The binder, an 81-residue minibinder, covers an exposed strand edge of a bacterial RmuC-domain protein and the helices on either side of it. The binder's second strand pairs with that edge, while its first strand and second helix rest on the flanks. All structures here are generated by a model, and the effects on binding are predicted from them, not measured.

Target: MTQKKILYAKKDFVSDVKKHISDIAKKYILPEERTMDFALMYIPSESVYYEIANNQPLMDMSRDSRVYPVSPNTLYAHLQVLLLSFQGKELEEQSREVFRLLRAMQKDYEKIDEAIGTLGKHVTNAYNSMSTVATNVSQLGQKLDRTKKISAPEK

Starting binder: SPLEAAQEAVEKLQEALEELVEEGLIERAKAEADAPDEDIIGIAVQVVYREDDDPEDANRAEIKVIEALEEALRPLMEANQ

In silico complex, binder last:
Amino acid sequence: MTQKKILYAKKDFVSDVKKHISDIAKKYILPEERTMDFALMYIPSESVYYEIANNQPLMDMSRDSRVYPVSPNTLYAHLQVLLLSFQGKELEEQSREVFRLLRAMQKDYEKIDEAIGTLGKHVTNAYNSMSTVATNVSQLGQKLDRTKKISAPEK
Amino acid sequence: SPLEAAQEAVEKLQEALEELVEEGLIERAKAEADAPDEDIIGIAVQVVYREDDDPEDANRAEIKVIEALEEALRPLMEANQ
């Protein structure tokens, strides 16, 4: 077999792999929901895996399509890369929840501040009422003293 | 065969994911295996997470899905041994 035949066979292989990546992506990747979705292109032969892994355009296409070539020896490592990618997305979502909670807490603080202000007014009103009561008691006491002078003059 | 091993692993994965659905940890899930040719097997996984989970529940759900993936697909990691 000549160099021309070897080059042609490799081109057909690359074309076949591109078709498989596209078919897997279209069949299994559904972009419209809150999903963790991906596809693995499991390649039991390490030599076939190496041919794909050493072809940068194929690896770029795979990554863009969320179709990940894996072999038995590399499956665990690829799963960890995929999971780290999804964990990063989850951390972003958790950060948004924290900010939402902070905004809700700001609203709660405003309600508490308003209530403290209202309570302060009630305390002031209670204090003023006590002052009025104290004045009235004093005045009543003075009136009672006059009555004692009328009722029981001495001596 | 590799396809049979992948199909068996995917069936096990589907069962594990369905248990997570029944437990209320995820909304739904689907896993499939297909062989477009003799040397290449497509394994697809889709998990739809619940919309109303707080961050702790969402993280727990993701961890459980990860554990199911690792357990079900372990035989494929060991196929060359």

Each mutant is made from the baseline, the best binder up to that point, and compared with it. All mutations are in the binder.

Y49F+N59T outperforms the starting binder in silico and becomes the baseline. In the loop after the second strand, Phe49 keeps the tyrosine's backbone hydrogen bond to target Arg34 and extends its packing from Met36 to Arg34 and Thr35. On the second helix, Asn59 only grazed target Glu90, whereas Thr59 lies against Lys89 and Glu90 and hydrogen-bonds to Glu93. Binder Arg60 also gains a salt bridge to target Glu90. Either mutation could be responsible.

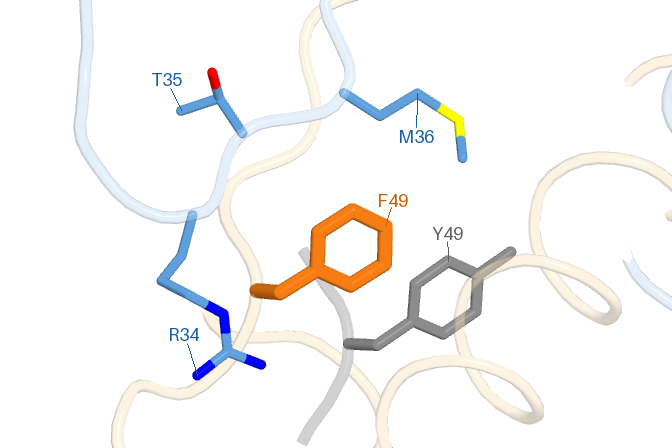
Y49F beside target Arg34, Thr35 and Met36, with the old side chain gray, the new one orange and target residues blue. In every panel, a dashed line is a polar contact in that particular model; the text goes by what most predictions agree on, which may be fewer bonds.

D37S+R50K underperforms in silico and is dropped. The short serine on the first strand hardly reaches target His20, where the aspartate packed, and Lys50 lacks the arginine's backbone hydrogen bond to target Arg34. The binder's Arg60 salt bridge also goes, so the cost may be spread over several sites.

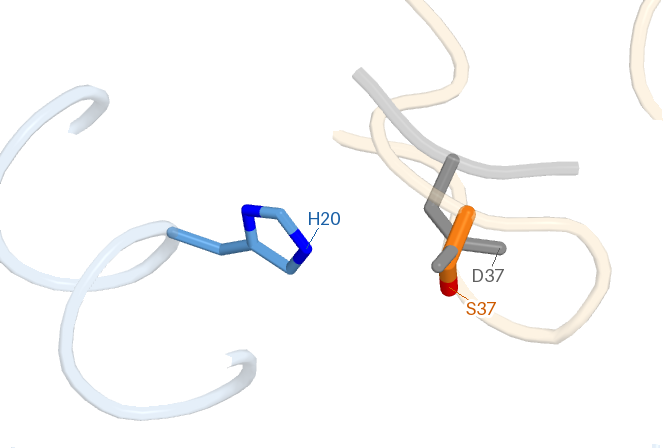
D37S with target His20.

I41Y+I43L, both in the pairing strand, also underperforms. Tyr41 keeps its backbone bond to target Tyr42 and adds contact with Pro44, but Leu43 trades the backbone bond to target Leu40 for packing on Tyr42. Binder Val45 also leaves target Phe38. Isoleucine branches at the beta carbon, which favors strands, so replacing two may loosen the pairing.

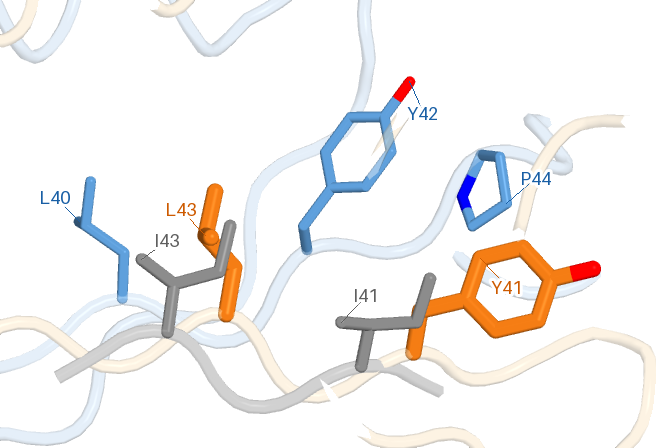
I41Y+I43L with target Leu40, Tyr42 and Pro44.

P2N+P36E+A58E makes no appreciable difference, and the baseline stays. Asn2 and Glu36 touch target Pro44 and His20 as the prolines did. Glu58 makes a new salt bridge to target Arg34, perhaps offset by Glu36 sitting near the like-charged target Asp23 and by the loss of binder Glu62's bridge to target Lys89.

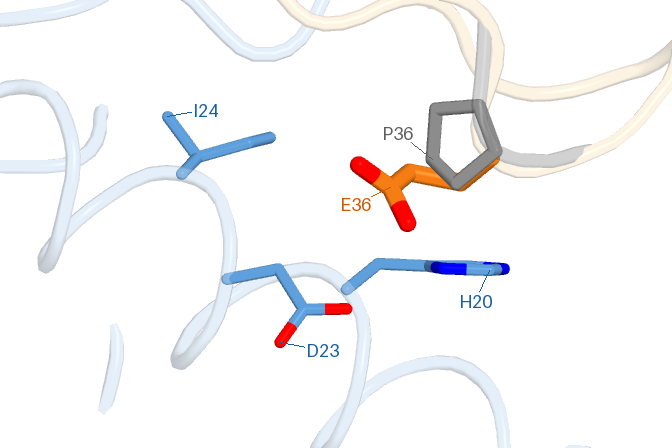
P36E with target His20, Asp23 and Ile24.

R28K+I43Q+T59K underperforms by a wide margin in silico. Lys28 gives up the arginine's salt bridge to target Glu32, and Lys59 retains only Glu90 of the threonine's three target partners. Gln43 loses the backbone bond to target Leu40, and binder Val45 loses its own to Phe38. The strand appears to be peeling away, though no single mutation can be blamed.

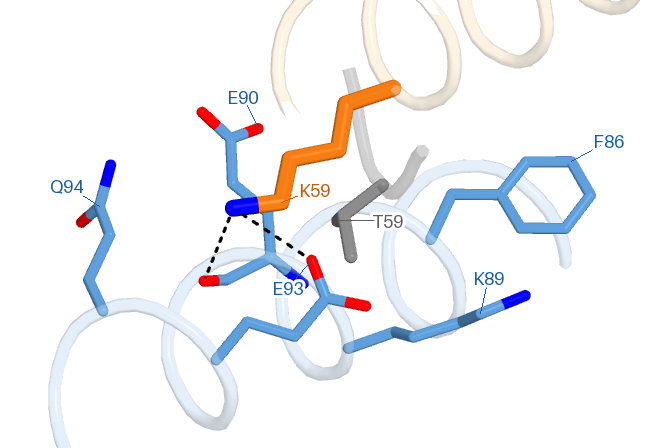
T59K with target Phe86, Lys89, Glu90, Glu93 and Gln94.

With I43H+V45I+E67D, the mutant falls far below the baseline. His43 holds the backbone bond to target Leu40, but Ile45 has neither the valine's bond to target Phe38 nor its packing there. The shorter Asp67 barely reaches target Leu83, on which the glutamate rested. All three replacements of binder Ile43 coincide with lost packing on target Phe38, suggesting that isoleucine helps seat the strand.

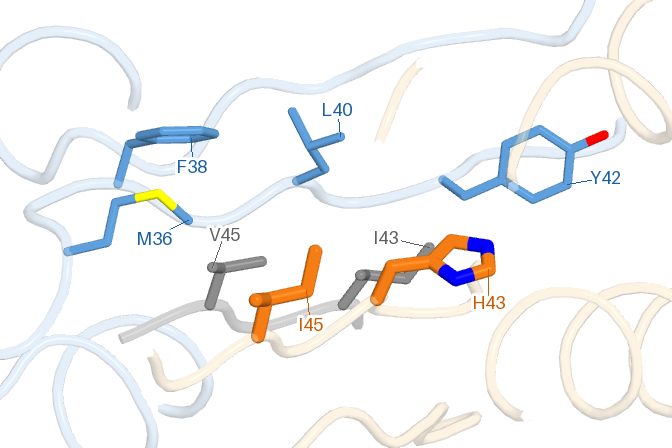
I43H+V45I with target Met36, Phe38, Leu40 and Tyr42.

R50P+T59I+E62Q comes out level and is not kept. Pro50 loses the backbone bond to target Arg34. Ile59 and Gln62 preserve their predecessors' packing, but give up the hydrogen bond to target Glu93 and the salt bridge to target Lys89, respectively. These polar links seem dispensable when the packing survives.

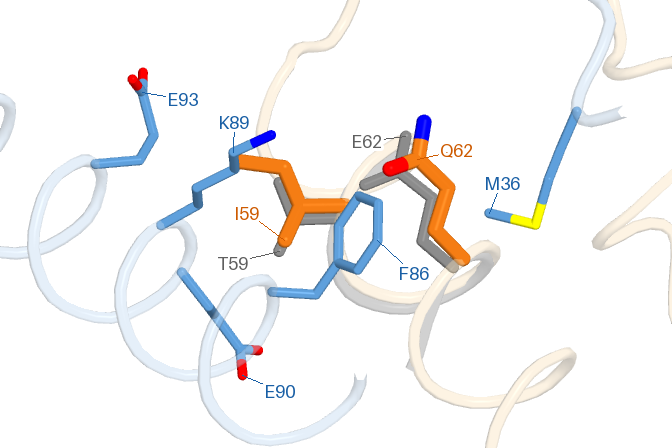
T59I+E62Q with target Met36, Phe86, Lys89, Glu90 and Glu93.

I41V+P55K+M77E underperforms the baseline in silico. Val41 keeps the isoleucine's contacts with target Tyr42, and position 55 only brushes the target before and after. In the binder's closing loop, Glu77 still meets target Leu75 and Tyr76 but loses the methionine's contact with Leu79. A charge on this hydrophobic patch is a plausible cost.

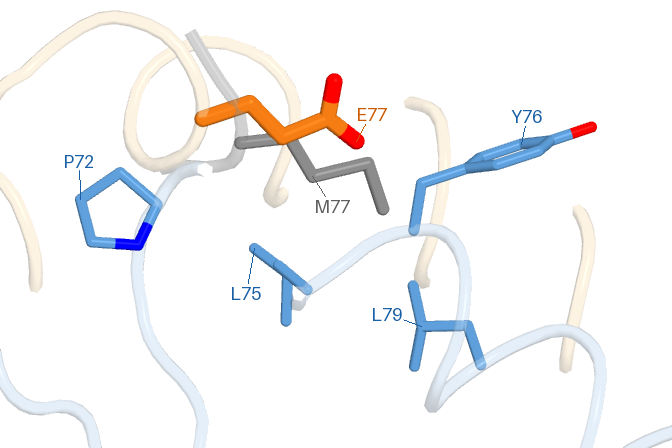
M77E with target Pro72, Leu75, Tyr76 and Leu79.

P36I+Q46R+L69A outperforms in silico and is carried forward. Ile36 extends the proline's packing on target His20 to Ile24. Where Gln46 merely rested on target Asp37, Arg46 forms salt bridges with both Asp37 and Glu32 and hydrogen-bonds to the backbone of Leu30, a good chemical match for an acidic spot. Ala69 gives up the leucine's packing on target Phe38 and Leu79, while binder Ile66 picks up Phe38. The contributions cannot be separated.

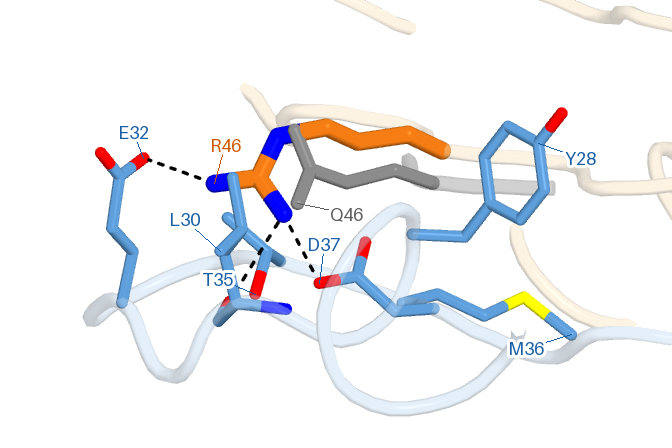
Q46R with target Tyr28, Leu30, Glu32, Thr35, Met36 and Asp37.

P2A+E51P matches the new baseline without displacing it. Ala2 rests on target Pro44 as the proline did, while Pro51 makes less contact with target Arg34 than the glutamate. Neither original side chain looks essential.

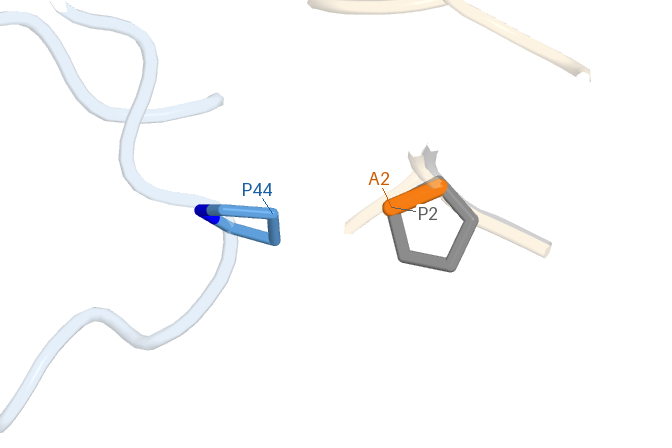
P2A with target Pro44.

A79V+N80G has no clear effect either. Near the binder's C terminus, Val79 reaches target Tyr76 where alanine made only glancing contacts, and Gly80 loses the asparagine's packing on target Pro72. The two may cancel, or both may matter little.

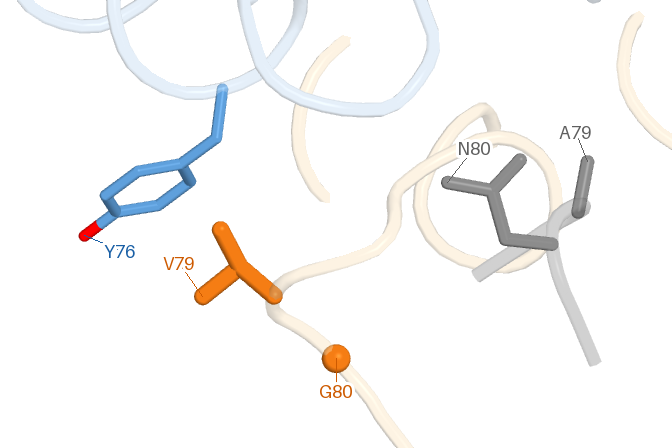
A79V+N80G with target Tyr76, the old binder superimposed on the new pose.

For E51P+A69Q+A79Q the result is again a tie, leaving the baseline in place. Pro51 lies on target Arg34 like the glutamate, and Gln79 has no stable partner. Gln69 refills the space by target Phe38 and Leu79, but binder Val45 and Ile66 lose their packing on Phe38, so contact seems redistributed rather than added.

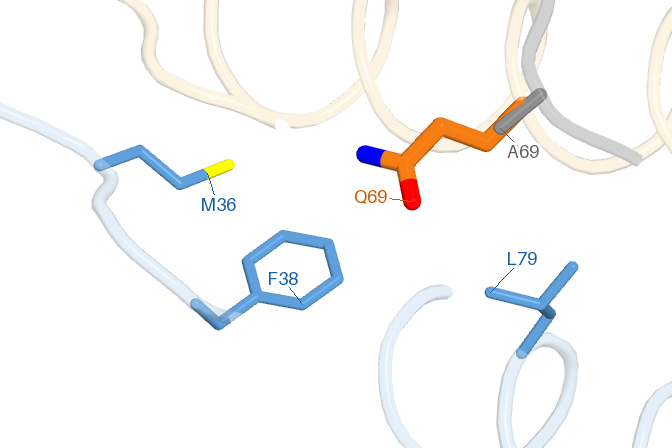
A69Q with target Met36, Phe38 and Leu79.

I41F+A44E+E56Y underperforms in silico and is set aside. Phe41 keeps target Tyr42 and reaches Pro44, while Tyr56, unlike the glutamate, packs on target Glu90 and Gln94 and hydrogen-bonds to the latter. Glu44, however, loses the alanine's packing on target Tyr28, as does binder Glu32. A long, charged side chain may fit poorly in the middle of the paired strand.

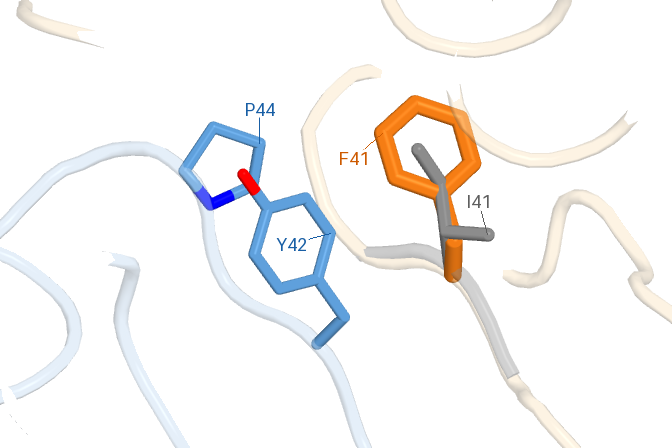
I41F with target Tyr42 and Pro44.

G42A+E51P outperforms the baseline in silico and replaces it. Gly42, in the pairing strand, scarcely touched the target, whereas the alanine's methyl group packs on target Ile24. Pro51 keeps the contact with target Arg34. Since E51P appeared in two neutral mutants, G42A is the likelier cause, perhaps by filling a small hydrophobic gap and stiffening the strand.

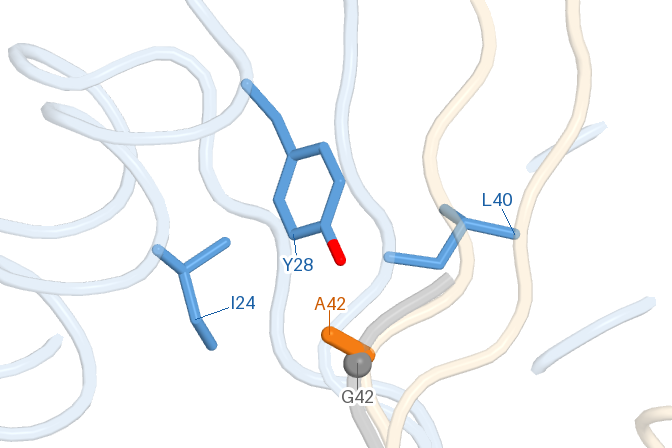
G42A with target Ile24, Tyr28 and Leu40.

V45I+E56Y performs on a par with the baseline and is not adopted. This time Ile45 keeps the valine's backbone bond and packing with target Phe38, so the earlier loss probably depended on its companion mutations or the older baseline. Tyr56 removes a like-charge pairing with target Glu90 and hydrogen-bonds to Gln94; the contacts do not explain why this brings no gain.

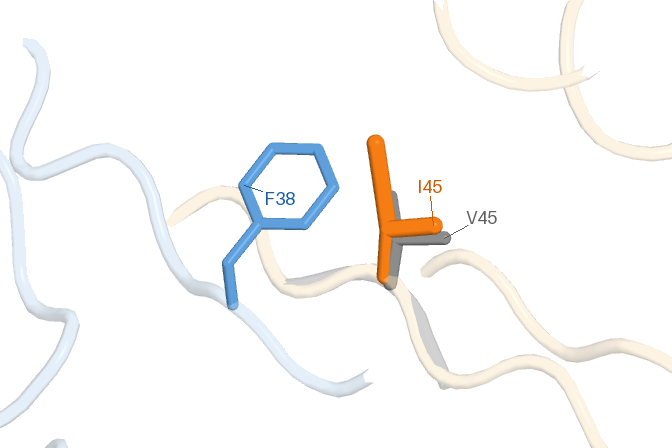
V45I with target Phe38.

E38Q+E62I leaves the prediction essentially unchanged, so the baseline stands. Binder position 38 has no lasting target contact in either form. Ile62 packs on target Met36 and Phe86 as the glutamate did, without the salt bridge to Lys89, again suggesting that the charge here is optional.

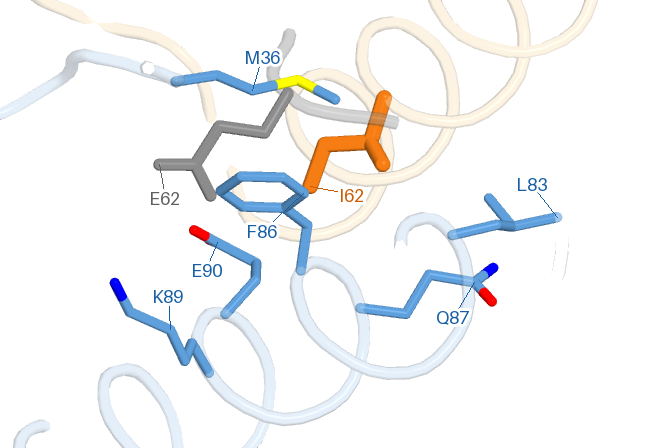
E62I with target Met36, Leu83, Phe86, Gln87, Lys89 and Glu90.

D39G+M77Q neither outperforms nor underperforms in silico, and is not retained. Loop position 39 only skims the target either way. Gln77 largely loses the methionine's packing on target Leu75 and Tyr76, while binder Asn80 gains contact with target Pro72. Methionine therefore seems replaceable here, at least by an uncharged residue.

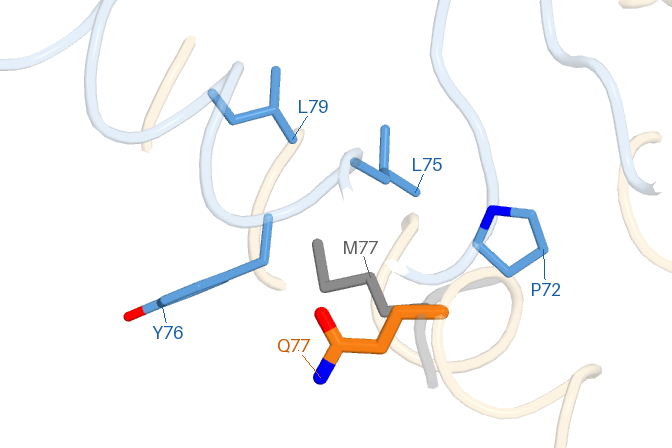
M77Q with target Pro72, Leu75, Tyr76 and Leu79.

The best design carries P36I+G42A+Q46R+Y49F+E51P+N59T+L69A. It outperforms the starting binder by a large margin in silico, with a confidently modelled interface.

Final binder: SPLEAAQEAVEKLQEALEELVEEGLIERAKAEADAIDEDIIAIAVRVVFRPDDDPEDATRAEIKVIEAAEEALRPLMEANQ

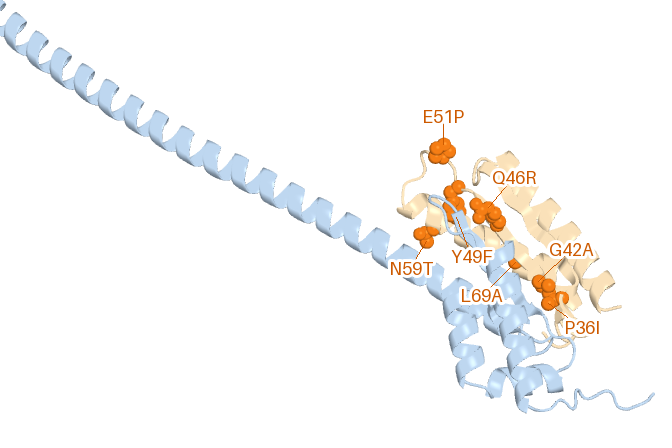
The final complex, with the target pale blue, the binder pale orange and the side chains that differ from the start as orange spheres.

Above all, the predictions favor unbroken strand pairing, from binder positions 41, 43, 45, 47 and 49 to target Tyr42, Leu40, Phe38, Met36 and Arg34. They favor isoleucine at 41 and 43, valine or isoleucine at 45, and phenylalanine at 49. In between, the preferred binder has alanine at 42 and 44, against target Ile24 and Tyr28, and arginine at 46 for target Glu32 and Asp37.

On the flanks, the favored design places binder Ile36 and Asp37 by target His20 and packs positions 62, 63 and 66 around target Phe86, with threonine or isoleucine at 59. Extra contacts at binder positions 56 and 79 bring no predicted benefit. The changes to avoid, though each was seen only in combination, are replacing binder Ile41 or Ile43, shortening Asp37, and putting a charge at 44, 59 or 77.